# Reshaping a nanobody's interface with flavodoxin

An arginine juts from a helix of the target, a flavodoxin from Gammaproteobacteria, and pairs with two glutamates of the starting nanobody. Every structure here, and the direction of every change in binding, comes from computation with no confirming measurement.

Target sequence: MIYSPSPVVAAKNQWLSSQVDVEFPTAQSLEGRDIYHALSRHTEVSLFQPQACDAPLLQEIYLVDFHRLTVWFALLQATRSSTQHEQERLVEFFTQIIYSPPCQLFLGFHLGEPVAAGMVTEHEHMVLLSDLVVKPNPLFDTREAFAQALYAKWQAITASDATPYIEL

Starting nanobody: EVQLLESGGGEVQPGGSLRLSCAASGFISIYDFYSWYRQAPGKQREWVSEIYKDLPPLYAESVKGRFTISRDNAKNTLYLQMSSLRAEDTAVYYCAKETLTLEGSSTLHWGQGTLVTVKP

Predicted starting complex, target first:
Amino acid sequence: MIYSPSPVVAAKNQWLSSQVDVEFPTAQSLEGRDIYHALSRHTEVSLFQPQACDAPLLQEIYLVDFHRLTVWFALLQATRSSTQHEQERLVEFFTQIIYSPPCQLFLGFHLGEPVAAGMVTEHEHMVLLSDLVVKPNPLFDTREAFAQALYAKWQAITASDATPYIEL
Amino acid sequence: EVQLLESGGGEVQPGGSLRLSCAASGFISIYDFYSWYRQAPGKQREWVSEIYKDLPPLYAESVKGRFTISRDNAKNTLYLQMSSLRAEDTAVYYCAKETLTLEGSSTLHWGQGTLVTVKP
């Protein structure tokens, strides 16, 4: 059976792009959106195969549900660029996010330091793990490792039967 | 160096109003969070309110609906409008600035405080 994740990918991309579709967007946040798209042009989506995950790791993963966590999320996303200019614009973009379906933002912490970030989007019986960023840390070796823990955390709070995909 | 200077404290009757100001100087960052804290005599310092850029402000439950935090970006000044003041609001009020970093840490700066006294 051939699966097409196009609807859930489109839902995530449209949701993110719309966060700056407001009456008076800043020029900086619009530029940040352009930079995000440029950094994300060559991502690939595949079926995600969940694996067993250590229960203590789930306690290190938090739903982004207040302003300070949004800024931590934005700062982690900014590490996708090496230039200070692009980092500042990415932060301007990601801090425009208003929490709303179908996307949820998550952070992974180690000893109080944010070390990983990702998004979970549920749409039309599919779920997408995307926008995965992992800094060097002892808990998550790779974006794929973080995605395993993120999915397990999301399942624990949502209990969905949606088919999972990962964007890398 | 970062400097935070509070003003606007004073004595007020129960049910009265005051507006506190906090003038910020030194390094200003798009990663700055501004907050009000207060410390009543013999008590630990407690968080009151926080503001970041254009996002909705946050408030401690004890002051929600009575206090309003705002910021004038042109003057780099933080405000706390306090209304319906009660005796339990008597405290030294502190302005605080927390700057989050790409390295995943933060730095916290405090003002020297301004005293608010609500008469019995």

Numbering runs sequentially along each chain, without an antibody scheme. The arginine is target R68, and its partners are binder E50 and E98. Nearby, the nanobody's loops cover target H67, V71, W72, L75 and V91. Each mutant is built on the current lead, initially the starting nanobody, and compared with it.

## G104L

Binder G104, in CDR3, only grazes target W72, E113, P114 and K135. With leucine there, the mutant ranks higher and becomes the current lead.

L104 rests against target L75, L76 and K135, probably covering nonpolar surface that glycine leaves bare. Binder L102 reaches target Q84 but loses its backbone hydrogen bond to K135, and some CDR1 packing is lost.

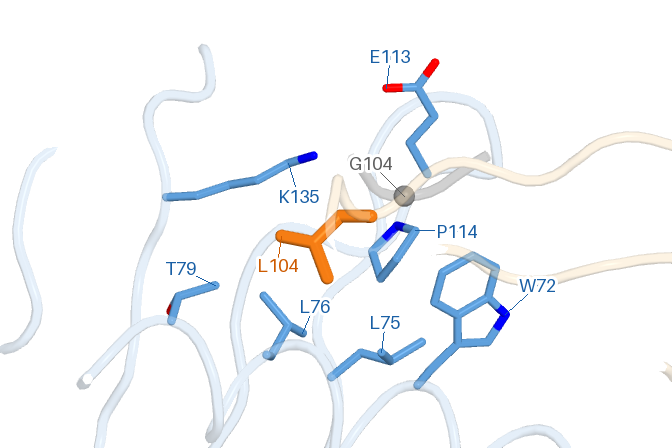
G104L, with the old residue gray, the new one orange, and target residues including L75, L76 and K135 blue. Only one of the repeated predictions is pictured each time, with dashes for its possible hydrogen bonds; only those that persist from model to model count as bonds in the text.

## T101M

Binder T101, also in CDR3, makes only glancing contact with target L75. Methionine is predicted to weaken binding greatly and is dropped.

The mutant has no reliably modelled pose, so contacts cannot explain the loss.

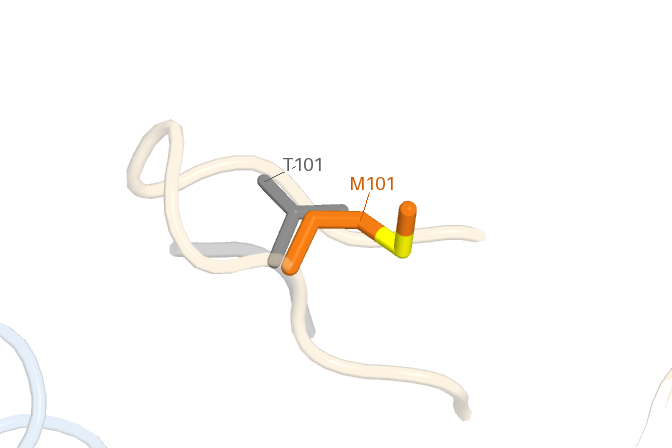
T101M, with no target residue near enough to draw.

## I30K

In the current lead, CDR1 residue I30 just brushes target E92. The lysine mutant is a better predicted binder and is carried forward.

K30 lies against target E88 and forms a salt bridge with it, so a positive charge likely suits this acidic edge. Meanwhile, binder Y31 regains contact with target L75, and binder L102 loses it.

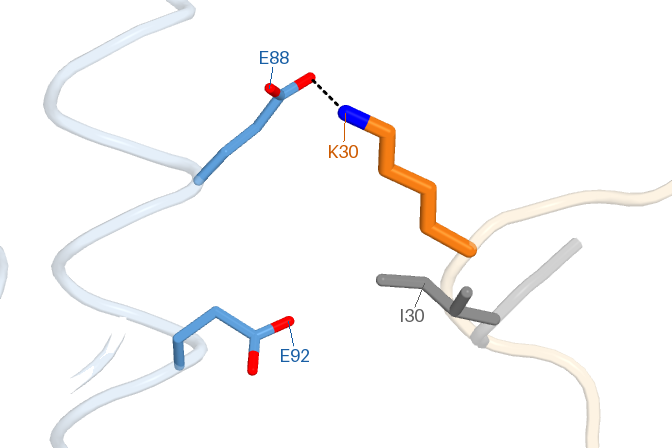
I30K beside target E88 and E92.

## T101N

This replacement puts asparagine at binder T101, still at the fringe of target L75. The mutant scores below the current lead, so threonine stays.

Asparagine touches L75 just as lightly. Since methionine also fares poorly, threonine's branched side chain may help shape the loop, though the contacts do not show this.

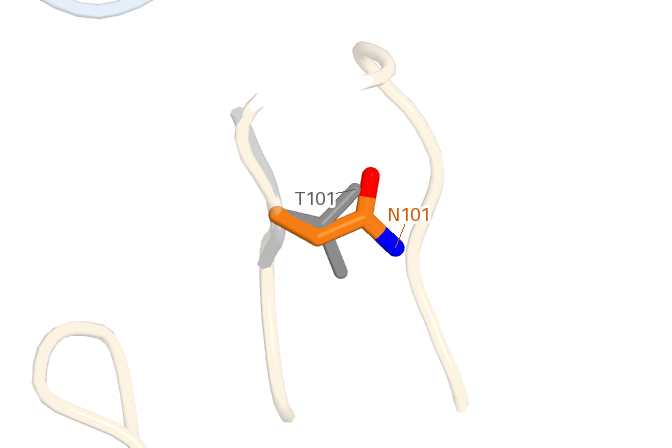
T101N, with no target residue within drawing range.

## F33L + L100F

Binder F33, in CDR1, contacts target H67, R68 and V71, while binder L100, in CDR3, contacts target V71, W72 and L75. Exchanging their side chains gives a mutant that ranks far higher, and both replacements are kept.

F100 covers the same three residues as before, and L33 retains H67 and R68. Binder W47 now meets target F66, and binder E50 lies against target H67, hydrogen bonding to its backbone. Binder K30 and Y31 lose some packing. An aromatic ring may fit the hydrophobic patch better from position 100, but neither replacement can be credited alone.

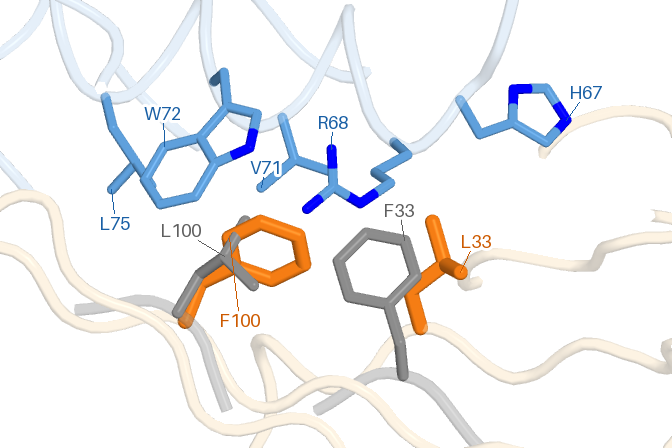
F33L + L100F with target H67, R68, V71, W72 and L75.

## S105K

Binder S105, in CDR3, skims target W72. The lysine mutant scores about level with the current lead and is not retained.

K105 forms a salt bridge with target E113, and binder L104 gains contact with W72. The cost of desolvating the charges and ordering a flexible side chain may cancel the attraction.

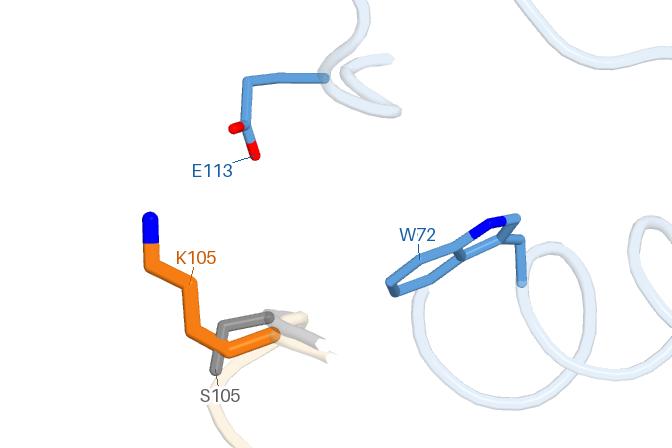
S105K near target W72 and E113.

## L55F

Binder L55, in CDR2, sits against target H67 and Q96. Phenylalanine makes a much poorer predicted binder, so leucine remains.

The ring keeps both contacts and adds target T95. The added contact does not account for the drop, but a broad, rigid side chain may fit awkwardly here.

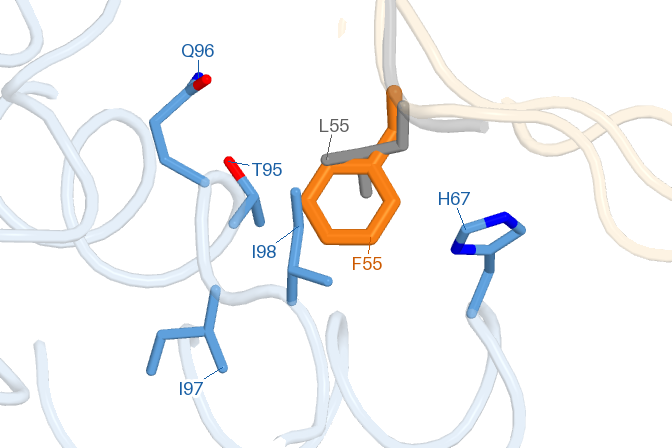
L55F among target H67, T95, Q96, I97 and I98.

## Y31H + Y52I

Binder Y31, in CDR1, leans on target V91, and binder Y52, in CDR2, spans target H67, V71 and T95. With histidine and isoleucine in their places, the mutant ranks lower and is set aside.

H31 scarcely reaches target V91 and E92, I52 keeps only H67, and binder L33 loses H67. Binder K30 gains a salt bridge to target E92, and binder K53 a hydrogen bond to target T95. Lost packing probably outweighs these gains, though either replacement could be responsible.

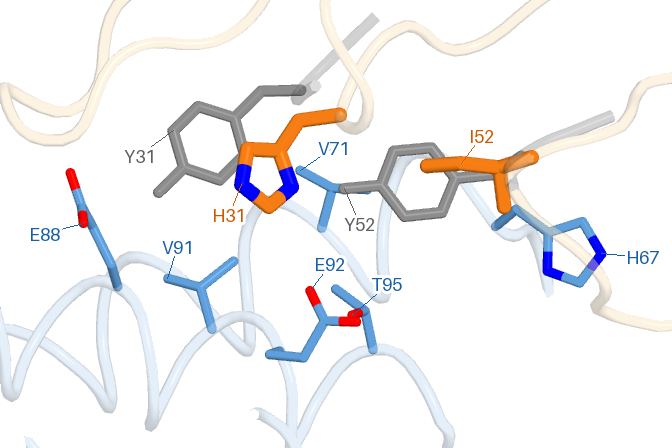
Y31H + Y52I with target residues including H67, V71, V91 and T95.

## L55K

Lysine now replaces binder L55, the neighbour of target H67 and Q96. Predicted binding is essentially unchanged, and the current lead stands.

K55 keeps contact with H67 and donates hydrogen bonds to the target backbone at T95 and I97. Its slender, flexible chain seems to be tolerated, perhaps trading some packing for polar bonds of similar worth.

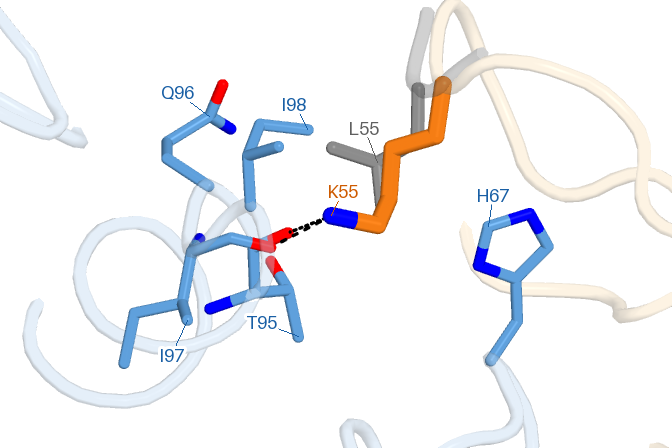
L55K alongside target H67 and T95 through I98.

## L104D

Binder L104, in CDR3, covers target L75, L76 and K135. The aspartate mutant scores far below the current lead and is discarded.

D104 forms a salt bridge with K135 but loses both target leucines. Together with G104L, this suggests that nonpolar coverage matters more here than pairing with the nearby charge.

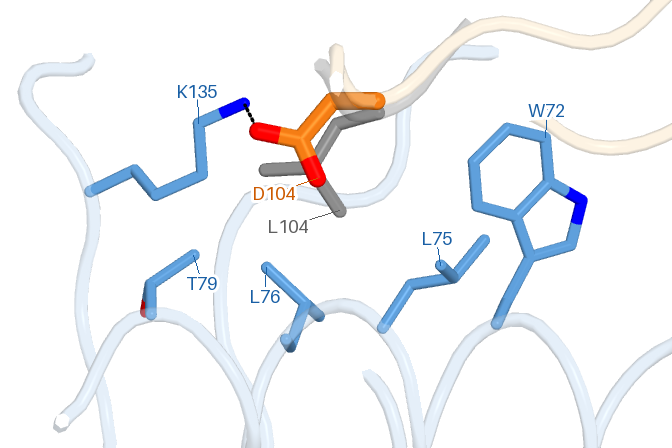
L104D with target W72, L75, L76, T79 and K135.

## P56T

Binder P56, in CDR2, touches target I98 and makes a backbone hydrogen bond with target H67. The threonine mutant ranks about the same, and proline stays.

The hydrogen bond survives, while the I98 contact disappears, as does that between binder W47 and target F66. Those two contacts apparently contribute little.

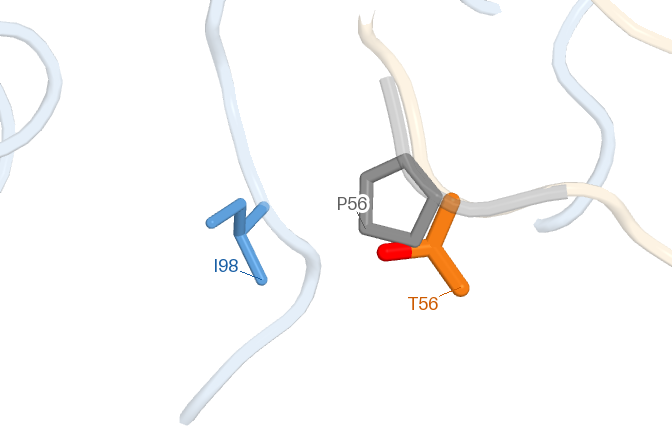
P56T next to target I98.

## L55Y

Tyrosine takes the place of binder L55, against target H67 and Q96. The replacement is predicted to weaken binding sharply and is not kept.

Y55 contacts target H67, T95 and Q96 and hydrogen bonds to the backbone of T95, Q96 and I97. Binder K30, K53 and F100 gain contacts too. As with phenylalanine, accommodating the ring may cost more than the extra interactions repay.

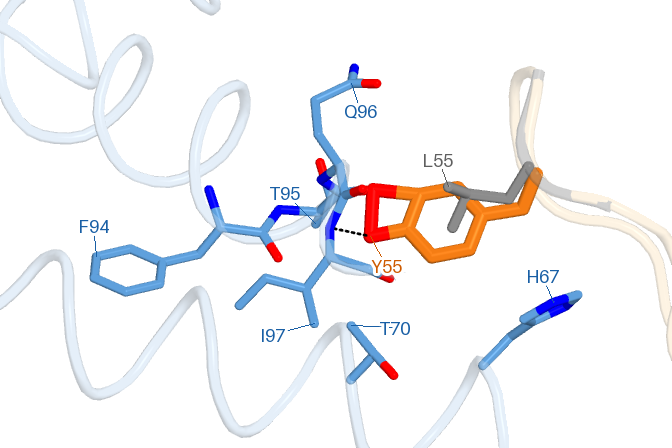
L55Y with target H67, T70 and F94 through I97.

## S29G

Binder S29, in CDR1, has no consistent contact with the target. The glycine mutant scores above the current lead and takes its place.

G29 makes no consistent contact either, so the interface offers no direct explanation. Glycine allows backbone angles unfavorable to other residues and might ease the loop's conformation.

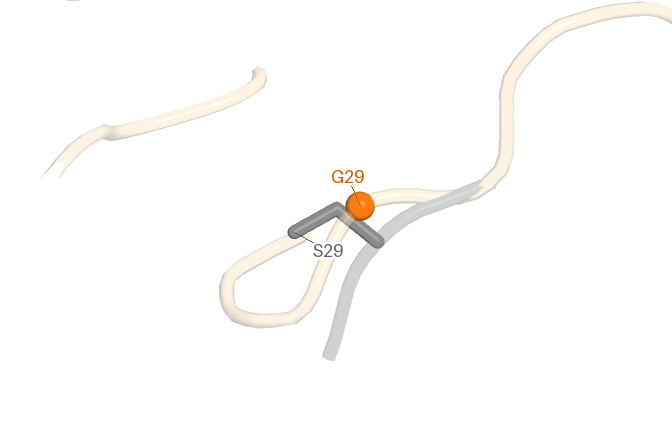
S29G, with no target residue close enough to show.

## K30R + E50R

Binder K30, in CDR1, pairs with target E88, while binder E50, in CDR2, rests on target H67 and hydrogen bonds to its backbone. With arginine at both positions, the mutant ranks far lower, and neither replacement is adopted.

R30 preserves the salt bridge, and binder F100 gains contact with target R68. R50 still touches H67 but loses the hydrogen bond and brings positive charge near R68. That makes E50R the likelier cause, although it is not tested alone.

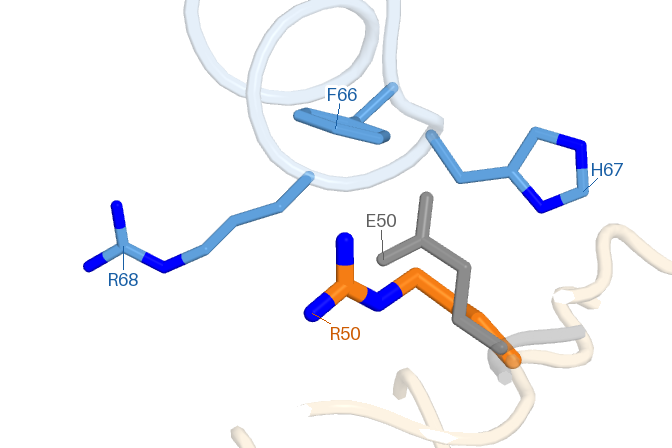
E50R near target F66, H67 and R68.

## L55W

In the current lead, binder L55 contacts target H67, T95 and Q96. Tryptophan gives a far poorer predicted binder, so leucine is retained.

W55 reaches target H67, T70, V71 and T95 and hydrogen bonds to the T95 backbone. However, binder Y52 loses target T95, and binder P56 loses target I98. All three aromatic replacements fall far behind while lysine holds level, suggesting that rigid bulk crowds this spot.

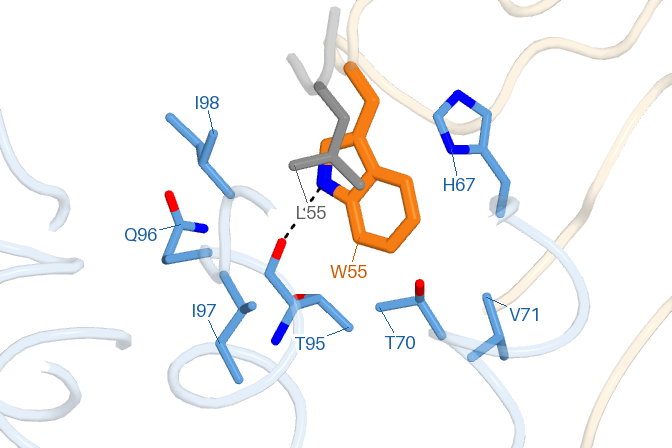
L55W among target residues including H67, T70, V71 and T95.

## The resulting design

The highest-ranked design carries S29G + I30K + F33L + L100F + G104L. It is a far better predicted binder than the start, with a confidently modelled interface.

Final sequence: EVQLLESGGGEVQPGGSLRLSCAASGFIGKYDLYSWYRQAPGKQREWVSEIYKDLPPLYAESVKGRFTISRDNAKNTLYLQMSSLRAEDTAVYYCAKETFTLELSSTLHWGQGTLVTVKP

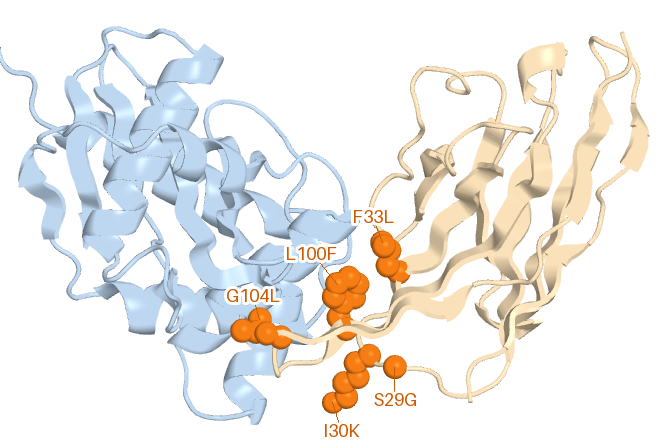
The final complex, with the target pale blue, the binder pale orange, and side chains that differ from the start as orange spheres.

## What this target wants

The predictions favor hydrophobic CDR3 side chains over target V71, W72, L75 and L76: leucine at binder position 104, and phenylalanine at 100 combined with leucine at 33 in CDR1. Binder L33, E50, Y52, L55, P56 and L58 gather around target H67, while binder Y31 covers target V91.

Charge pairs complete the modelled interface, with binder E98 meeting target R68, and binder K30 and K53 meeting target E88 and E92. Glycine at binder position 29 and threonine at 101 are preferred despite little direct contact.

The predictions disfavor aromatic rings at binder position 55, aspartate at 104, and the pairs Y31H + Y52I and K30R + E50R. Extra salt bridges and hydrogen bonds do not by themselves improve predicted binding, particularly when they come with rigid bulk or lost nonpolar packing.